# Designing a minibinder for an Alteromonadales endonuclease domain-containing protein

Target sequence: MGYPAYHYENIRDNRVSDLEALFTQQLKALKLPVAEREFRFHPRRRWRFDFAWPELKLAVEVEGGIESHGKPRTINGKQVQLKSRHLTAKGFQEDCVKYNAAAVMGWKVLRFSGAMVRRGEAIEQIESALRALG

Starting binder: SDEEEVEELIQLLARLLRLIFKKSRRDGEPIREAIQDALNLYKALVALAEKSRGRPFSKKEKKRIKKMVLRVIRENAGDDGVDIFFELERKD

The two are predicted to dock like this:
């Protein structure tokens, strides 16, 4: 049976939360307009954007989990390979549905990897977008 | 590694600091306000990085990070800008 010290349901990926905190600090440091967090953009679906400026129809998604893709894990005594949701067929299709709907609704959704956030590439593009749209 | 973490922070800080000064010049922001923004960014990103890594940077590492910050300030606001940075730092 499973090991007492390893509980799959309690494992959380804190790196995404850290990335969103970093991006928030970058926005604050540049005195950019305050973004709405976890913004629900669709009337019937529970989809959310990580960061949104609804008055501009601009949104940001920070794509965590790429770095953990393919790393083996031991679950119930078996070694399994975990995949990022963005790299599975089902996850990709779910993303297509969400982002296509956002596009049809007029949203400009910019998607950034964690590396792009940590290197300041994401904030540079958003500063430019906010300047252009504002 | 520790070296990679320091270098990553230095590169991020340098990019953001240059954006602060570029935006300041475009918007006509007083230079003192831009330098205050630079100080606030420096402190916030060091604190966030220390939290993420689970331990503080060493004195040598902090000196290296601050040396880069001061270099970017001097490039964008001259020696007067560096003097303002230290003045604002003392008020905190």
């Amino acid at each position: 049976m499973g090991y007492p010290a390893y509980h799959y349901e309690n494992i959380r990926d804190n790196r995404v939360s850290d990335l969103e905190a970093l991006f928030t600090q970058q926005l604050k440091a540049l005195k950019l307009p305050v973004a709405e967090r976890e913004f629900r953009f669709h009337p019937r679906r529970r989809w959310r954007f990580d960061f949104a400026w609804p008055e501009l129809k601009l949104a940001v998604e920070v794509e965590g989990g790429i770095e953990s893709h393919g790393k083996p894990r031991t679950i119930n005594g078996k070694q399994v390979q975990l995949k990022s949701r963005h790299l599975t067929a089902k996850g990709f299709q779910e993303d297509c549905v969400k982002y296509n709907a956002a596009a049809v609704m007029g949203w400009k959704v910019l998607r950034f990897s964690g590396a792009m956030v940590r290197r300041g590439e994401a904030i540079e593009q958003i500063e430019s977008a906010l300047r252009a749209l504002g | 590694s520790d070296e990679e973490e320091v270098e990553e922070l230095i590169q991020l800080l340098a990019r953001l600091l240059r954006l602060i000064f570029k935006k300041s010049r475009r918007d006509g922001e007083p230079i003192r306000e831009a330098i205050q923004d630079a100080l606030n960014l420096y402190k916030a990103l060091v604190a966030l990085a220390e939290k993420s890594r689970g331990r503080p940077f060493s004195k040598k590492e902090k000196k290296r990070i601050k040396k880069m910050v001061l270099r970017v300030i001097r490039e964008n606001a001259g020696d007067d800008g560096v003097d303002i940075f230290f003045e604002l730092e003392r008020k905190d």

All structures and outcomes here are computed predictions of the interface, not laboratory measurements.

## Candidate 1

Problem: Predict which way Lys22Arg, in the binder's first helix, shifts affinity for the target.

Solution: Neither way; predicted affinity is about unchanged. Lysine has no steady partner, while arginine forms a salt bridge with target Glu124. An added charge pair need not bring a gain, and the starting design stays.

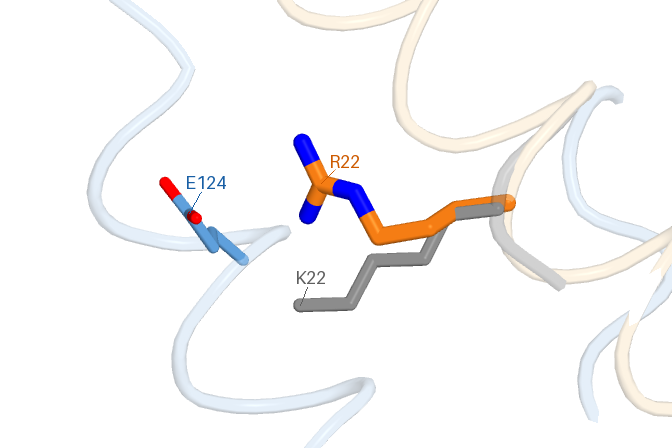
Lys22Arg beside target Glu124, with the old side chain gray, the new one orange and target residues blue. Only one of the repeated predictions is pictured each time, with dashes for its possible hydrogen bonds; the discussion ignores those that don't recur across predictions.

## Candidate 2

Problem: Does Asp37Tyr, in the binder's second helix, improve binding?

Solution: No; predicted binding is neither better nor worse. Aspartate's salt bridge with target Lys31 gives way to tyrosine resting against Lys28, Ala29 and Lys31. Broader contact may offset the lost charge pair. Asp37 stays.

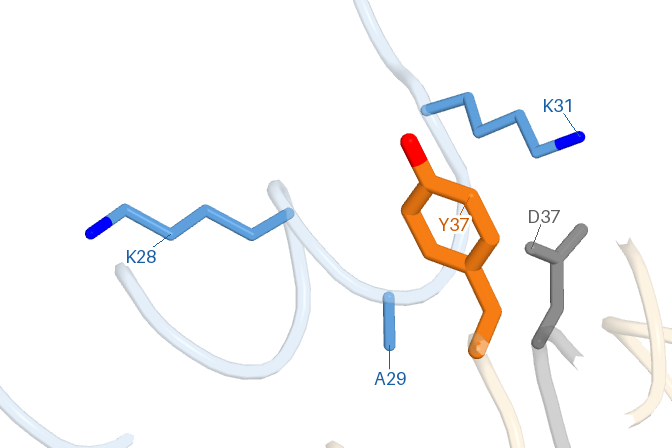
Asp37Tyr with target Lys28, Ala29 and Lys31.

## Candidate 3

Problem: Could you say whether Leu12Phe, in the first helix, is favorable for binding?

Solution: It is predicted to be unfavorable. Leucine touches target Leu22 and Arg118, whereas phenylalanine lies against Arg118 and Arg119. Binder Glu8 also loses its salt bridge with Arg118. The ring may be too bulky here, and it is not kept.

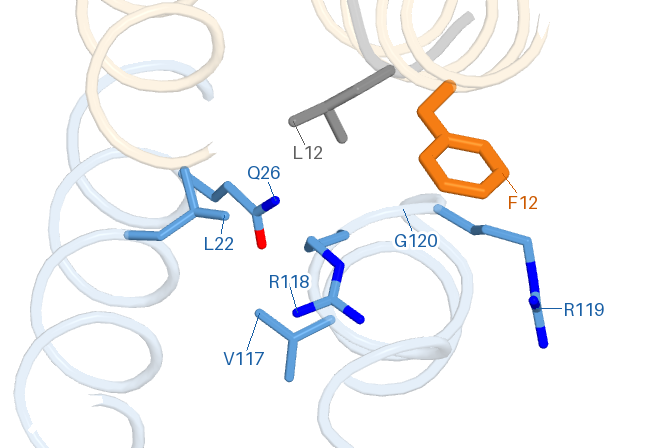
Leu12Phe with target Leu22, Arg118, Arg119 and nearby residues.

## Candidate 4

Problem: Predict how Leu48Arg, in the second helix, shifts affinity.

Solution: Affinity likely stays about level. Arginine preserves leucine's contacts with target Ala21 and Leu22 and adds a hydrogen bond to the Asp18 backbone. Its hydrocarbon stem may stand in for leucine. With no gain, Leu48 remains.

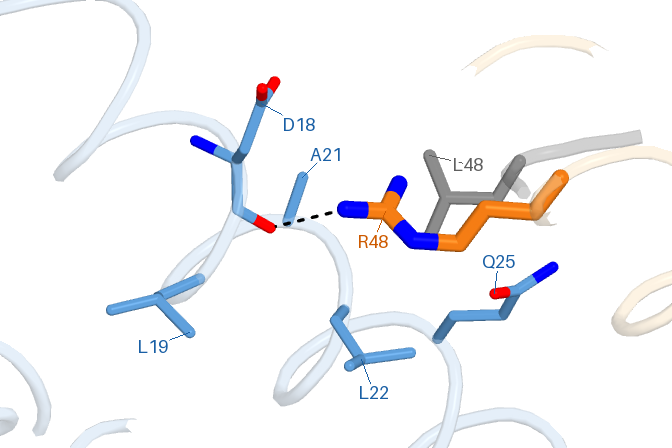
Leu48Arg with target Asp18, Ala21, Leu22 and their neighbors.

## Candidate 5

Problem: Is the Ile20Asn variant, altered in the first helix, an improvement?

Solution: No; expected binding is much the same. Isoleucine leans on target Leu30, while asparagine only grazes Ala29 and Leu30. Binder Lys23 gains contact with target Leu32, perhaps compensating for the lost hydrophobic packing. Ile20 stays.

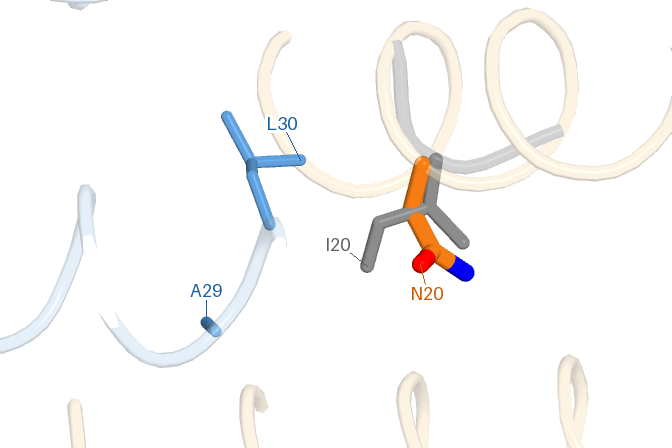
Ile20Asn near target Ala29 and Leu30.

## Candidate 6

Problem: Would Leu16Lys, in the first helix, be a favorable change?

Solution: No, it is predicted to be highly unfavorable. Leucine sits against target Gln26, but the lysine variant cannot be placed on the target with confidence, so its contacts are unknown. Burying a charge could be the cost. The mutation is dropped.

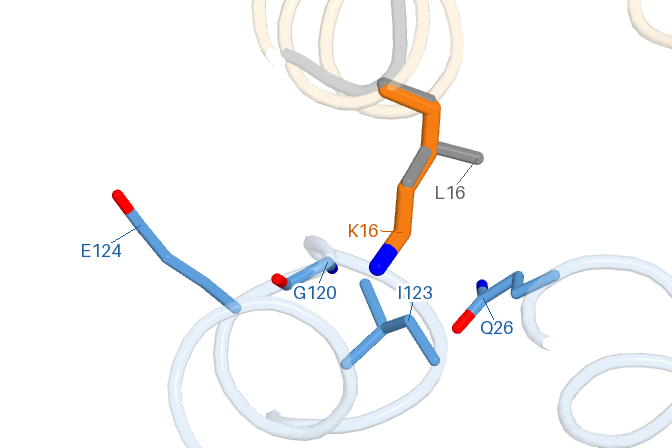
Leu16Lys laid onto the earlier design's pose, with target Gln26, Gly120, Ile123 and Glu124.

## Candidate 7

Problem: Predict the direction in which Leu12Arg, in the first helix, moves affinity.

Solution: Downward; affinity likely drops. Like phenylalanine, arginine trades target Leu22 for Arg119, and binder Glu8 loses its salt bridge. The new side chain also brings positive charge close to target Arg118. Both size and repulsion may count against it, and it is not adopted.

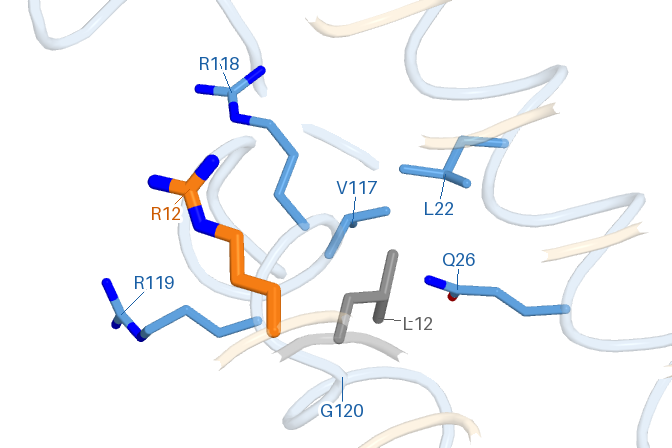
Leu12Arg with target Leu22, Arg118, Arg119 and nearby residues.

## Candidate 8

Problem: Does Leu12Asn, at the same first-helix position, improve binding?

Solution: Yes, a large predicted improvement. Asparagine leaves target Leu22 and nestles against Arg118 and Arg119. Binder Arg15, Leu16 and Ile20 gain contact with target Glu121, Gly120 and Ala29, respectively, while binder Glu8 loses its salt bridge.

Phenylalanine and arginine cause much the same rearrangement, so contacts alone do not explain the gain. A small, neutral, polar side chain may simply fit best beside the target's arginines. This becomes the best design so far, and the next candidate builds on it.

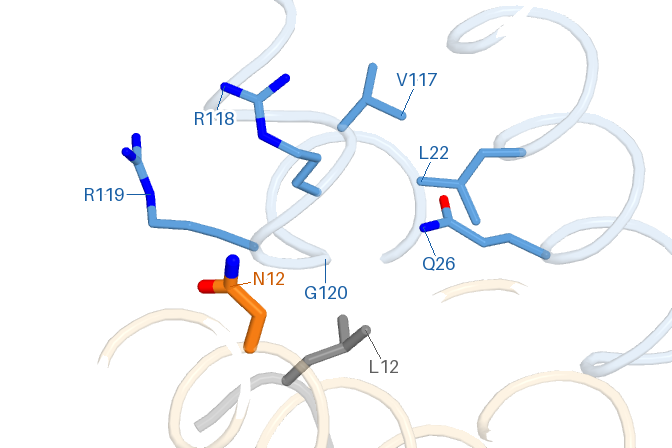
Leu12Asn with target Leu22, Arg118, Arg119 and nearby residues.

## Candidate 9

Problem: Could you say whether Lys23Leu, in the first helix, favors binding?

Solution: No, the prediction is unfavorable. In the best design so far, lysine hydrogen-bonds to the backbone of target Leu30 and touches Leu30, Leu32 and Glu127. Leucine's side chain cannot donate that bond and also loses Leu32, which may explain the decline. Binder Arg15 loses its salt bridge with target Glu124 too. Lys23 stays.

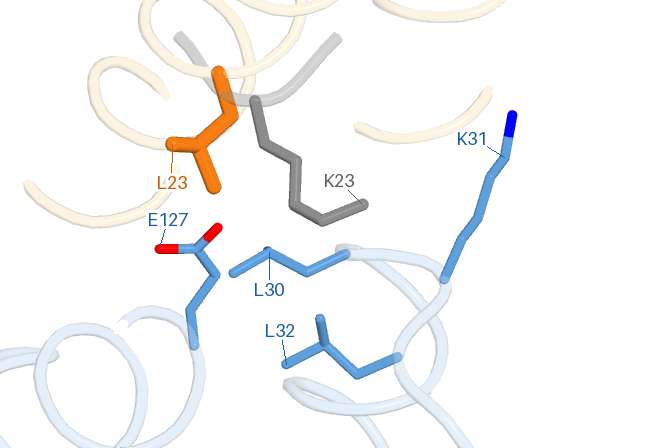
Lys23Leu with target Leu30, Lys31, Leu32 and Glu127.

## Candidate 10

Problem: Predict which way Lys23Trp, also in the first helix, shifts affinity.

Solution: Downward; predicted affinity falls. Tryptophan spreads across target Leu30, Ile123, Glu124 and Glu127, but the backbone hydrogen bond, the Leu32 contact and binder Arg15's salt bridge disappear again. Extra surface apparently cannot replace lysine's reach and polar tip, so Lys23 is retained.

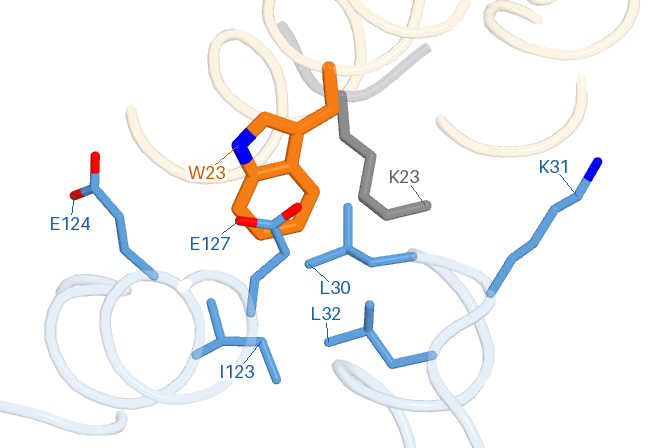
Lys23Trp with target Leu30, Leu32, Ile123, Glu124, Glu127 and neighboring Lys31.

## Candidate 11

Problem: Does Leu45Phe, in the second helix, represent an improvement?

Solution: No; modelled binding is neither better nor worse. Both side chains meet target Leu22, suggesting that either hydrophobic shape serves here. Leu45 remains.

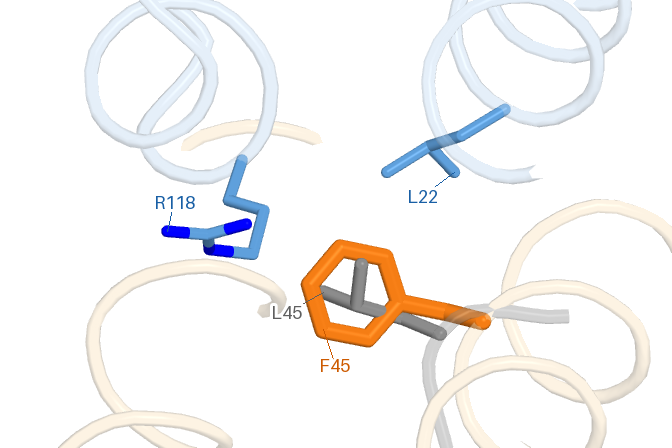
Leu45Phe with target Leu22 and Arg118.

## Candidate 12

Problem: Is Leu16Tyr, in the first helix, a favorable change?

Solution: No, it is predicted to be strongly unfavorable. Leucine fits against target Gln26 and Gly120. Tyrosine keeps both, reaches Arg118 and Arg119, and hydrogen-bonds to Gln26 and the Val117 and Arg118 backbones. These added contacts do not explain the loss. Taken with lysine, the result suggests a site needing a compact, nonpolar residue. Leu16 stays.

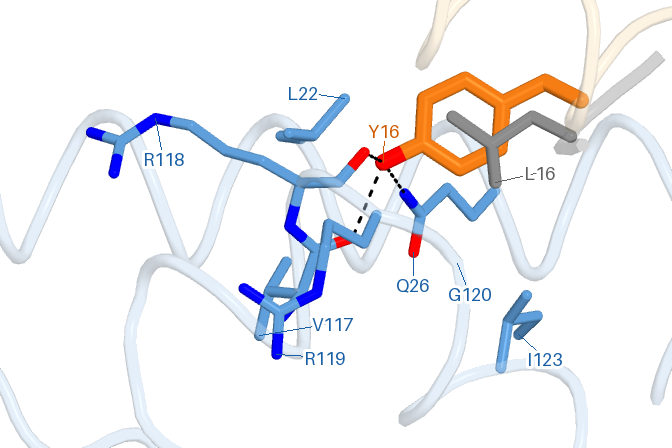
Leu16Tyr with target Gln26, Val117 through Gly120 and nearby residues.

## Candidate 13

Problem: Predict how Ala47Lys, in the second helix, moves affinity.

Solution: In neither direction; affinity is likely about unchanged. Neither residue holds a steady contact with the target, which probably explains the tolerance. The mutation is not carried forward.

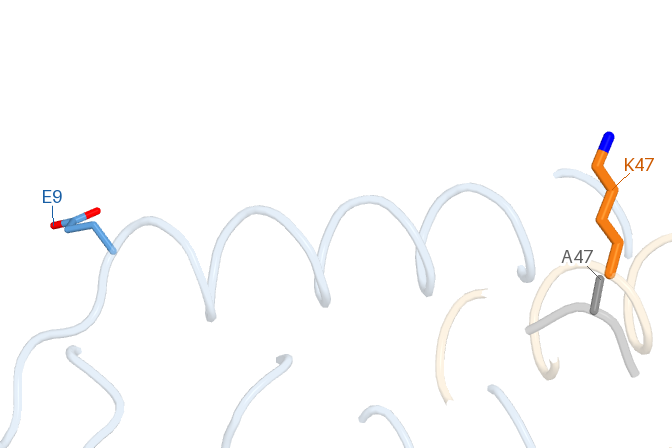
Ala47Lys with target Glu9.

## Candidate 14

Problem: Does the Leu19Lys variant, changed in the first helix, bind better?

Solution: No, it is a predicted regression. Leucine lies against target Gly120 and Glu124. Lysine instead touches Leu30 and forms a salt bridge with Glu127, while binder Lys23 loses its backbone hydrogen bond and its contact with target Leu32. The new lysine may displace this useful neighbor. Leu19 is kept.

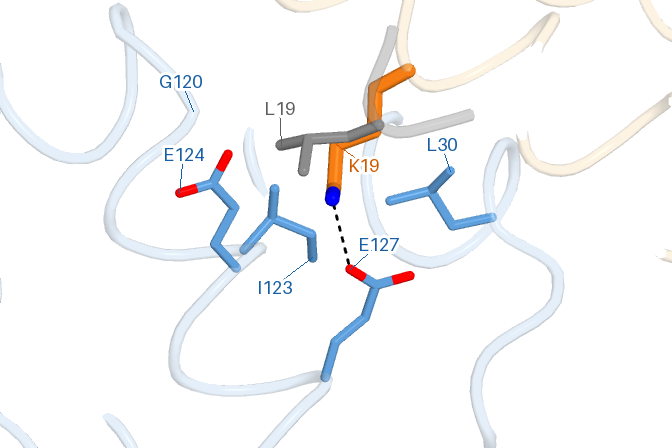
Leu19Lys with target Leu30, Gly120, Ile123, Glu124 and Glu127.

## Candidate 15

Problem: Could you say whether Glu29Asp, in the loop between the binder's first two helices, is favorable?

Solution: It is predicted to be neutral. Glutamate forms a salt bridge with target Lys31, which the shorter aspartate only brushes. That pairing seems dispensable, perhaps because binder Asp37 can also pair with Lys31. Glu29 remains.

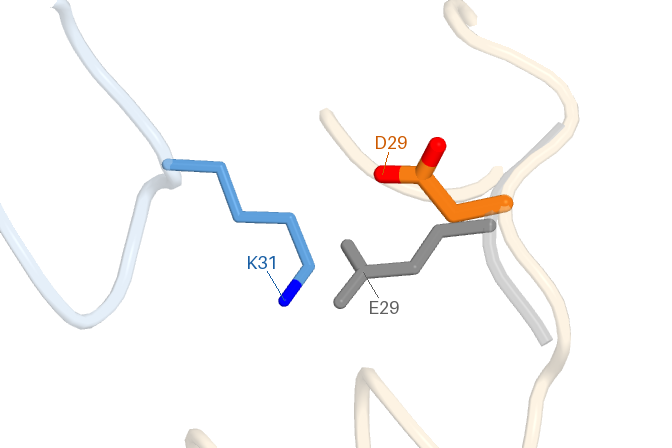
Glu29Asp near target Lys31.

## Candidate 16

Problem: Predict the direction in which Ser52Asn, in the second helix, shifts affinity.

Solution: Upward; affinity likely rises. Serine has no steady target contact, and asparagine makes only glancing contact with target Arg15. Elsewhere, the binder's own Arg15 comes close to the like-charged target Arg119. These contacts do not account for the gain. The mutation joins Leu12Asn in the best design so far.

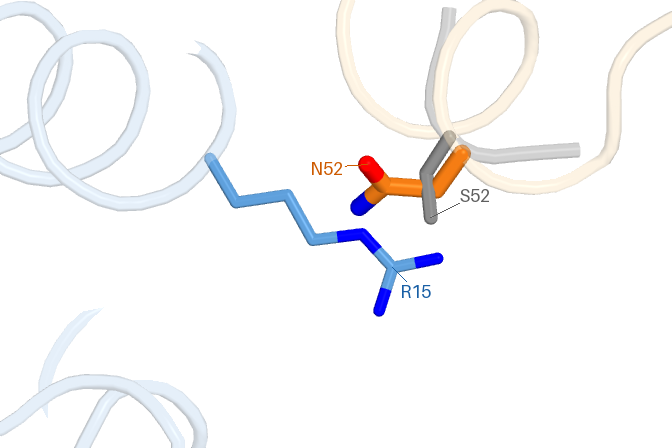
Ser52Asn near target Arg15.

## Candidate 17

Problem: Does Lys51Arg, in the second helix, improve binding?

Solution: No, predicted binding worsens. Lysine both lies against target Asp18 and forms a salt bridge with it. Arginine retains only the bridge, suggesting that fit matters as well as charge. Lys51 stays.

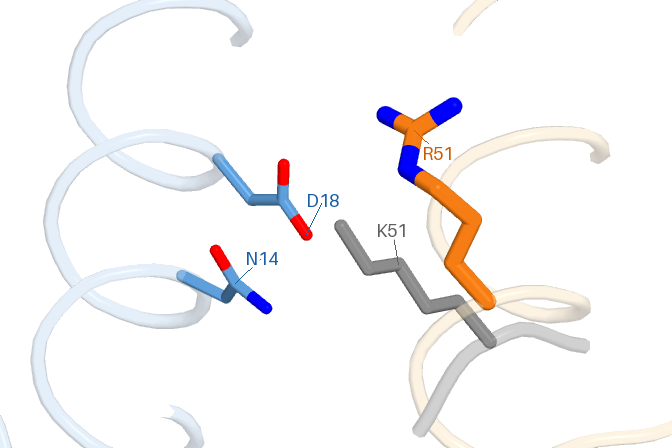
Lys51Arg with target Asn14 and Asp18.

## The resulting design

The best design overall carries Leu12Asn and Ser52Asn. It is predicted to bind far better than the starting design, with a confidently modelled interface.

Final binder: SDEEEVEELIQNLARLLRLIFKKSRRDGEPIREAIQDALNLYKALVALAEKNRGRPFSKKEKKRIKKMVLRVIRENAGDDGVDIFFELERKD

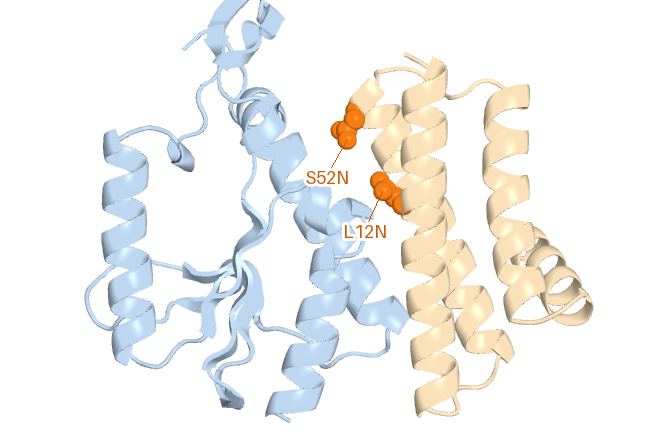
The final complex, with the target pale blue, the binder pale orange and the side chains that differ from the start as orange spheres.

## What this target wants from a binder

In the binder's first helix, the predictions favor small, neutral Asn12 beside target Arg118 and Arg119, compact Leu16 against Gln26 and Gly120, and Leu19 against Glu124. They also favor Lys23, which reaches the backbone of target Leu30. Binder Arg15 and Arg26 pair with target Glu124 and Glu127, though neither is tested by mutation.

In the second helix, the predictions favor Lys51 against target Asp18 and, for unclear reasons, Asn52. Either leucine or phenylalanine at binder position 45 covers target Leu22. Positions 20, 22, 29, 37, 47 and 48 each tolerate the single substitution tried.

The predictions argue against phenylalanine or arginine at binder position 12, lysine or tyrosine at 16, lysine at 19, leucine or tryptophan at 23, and arginine at 51. Across these candidates, an extra salt bridge or hydrogen bond is no guarantee of better predicted binding, and a side chain's fit to its site appears to matter more.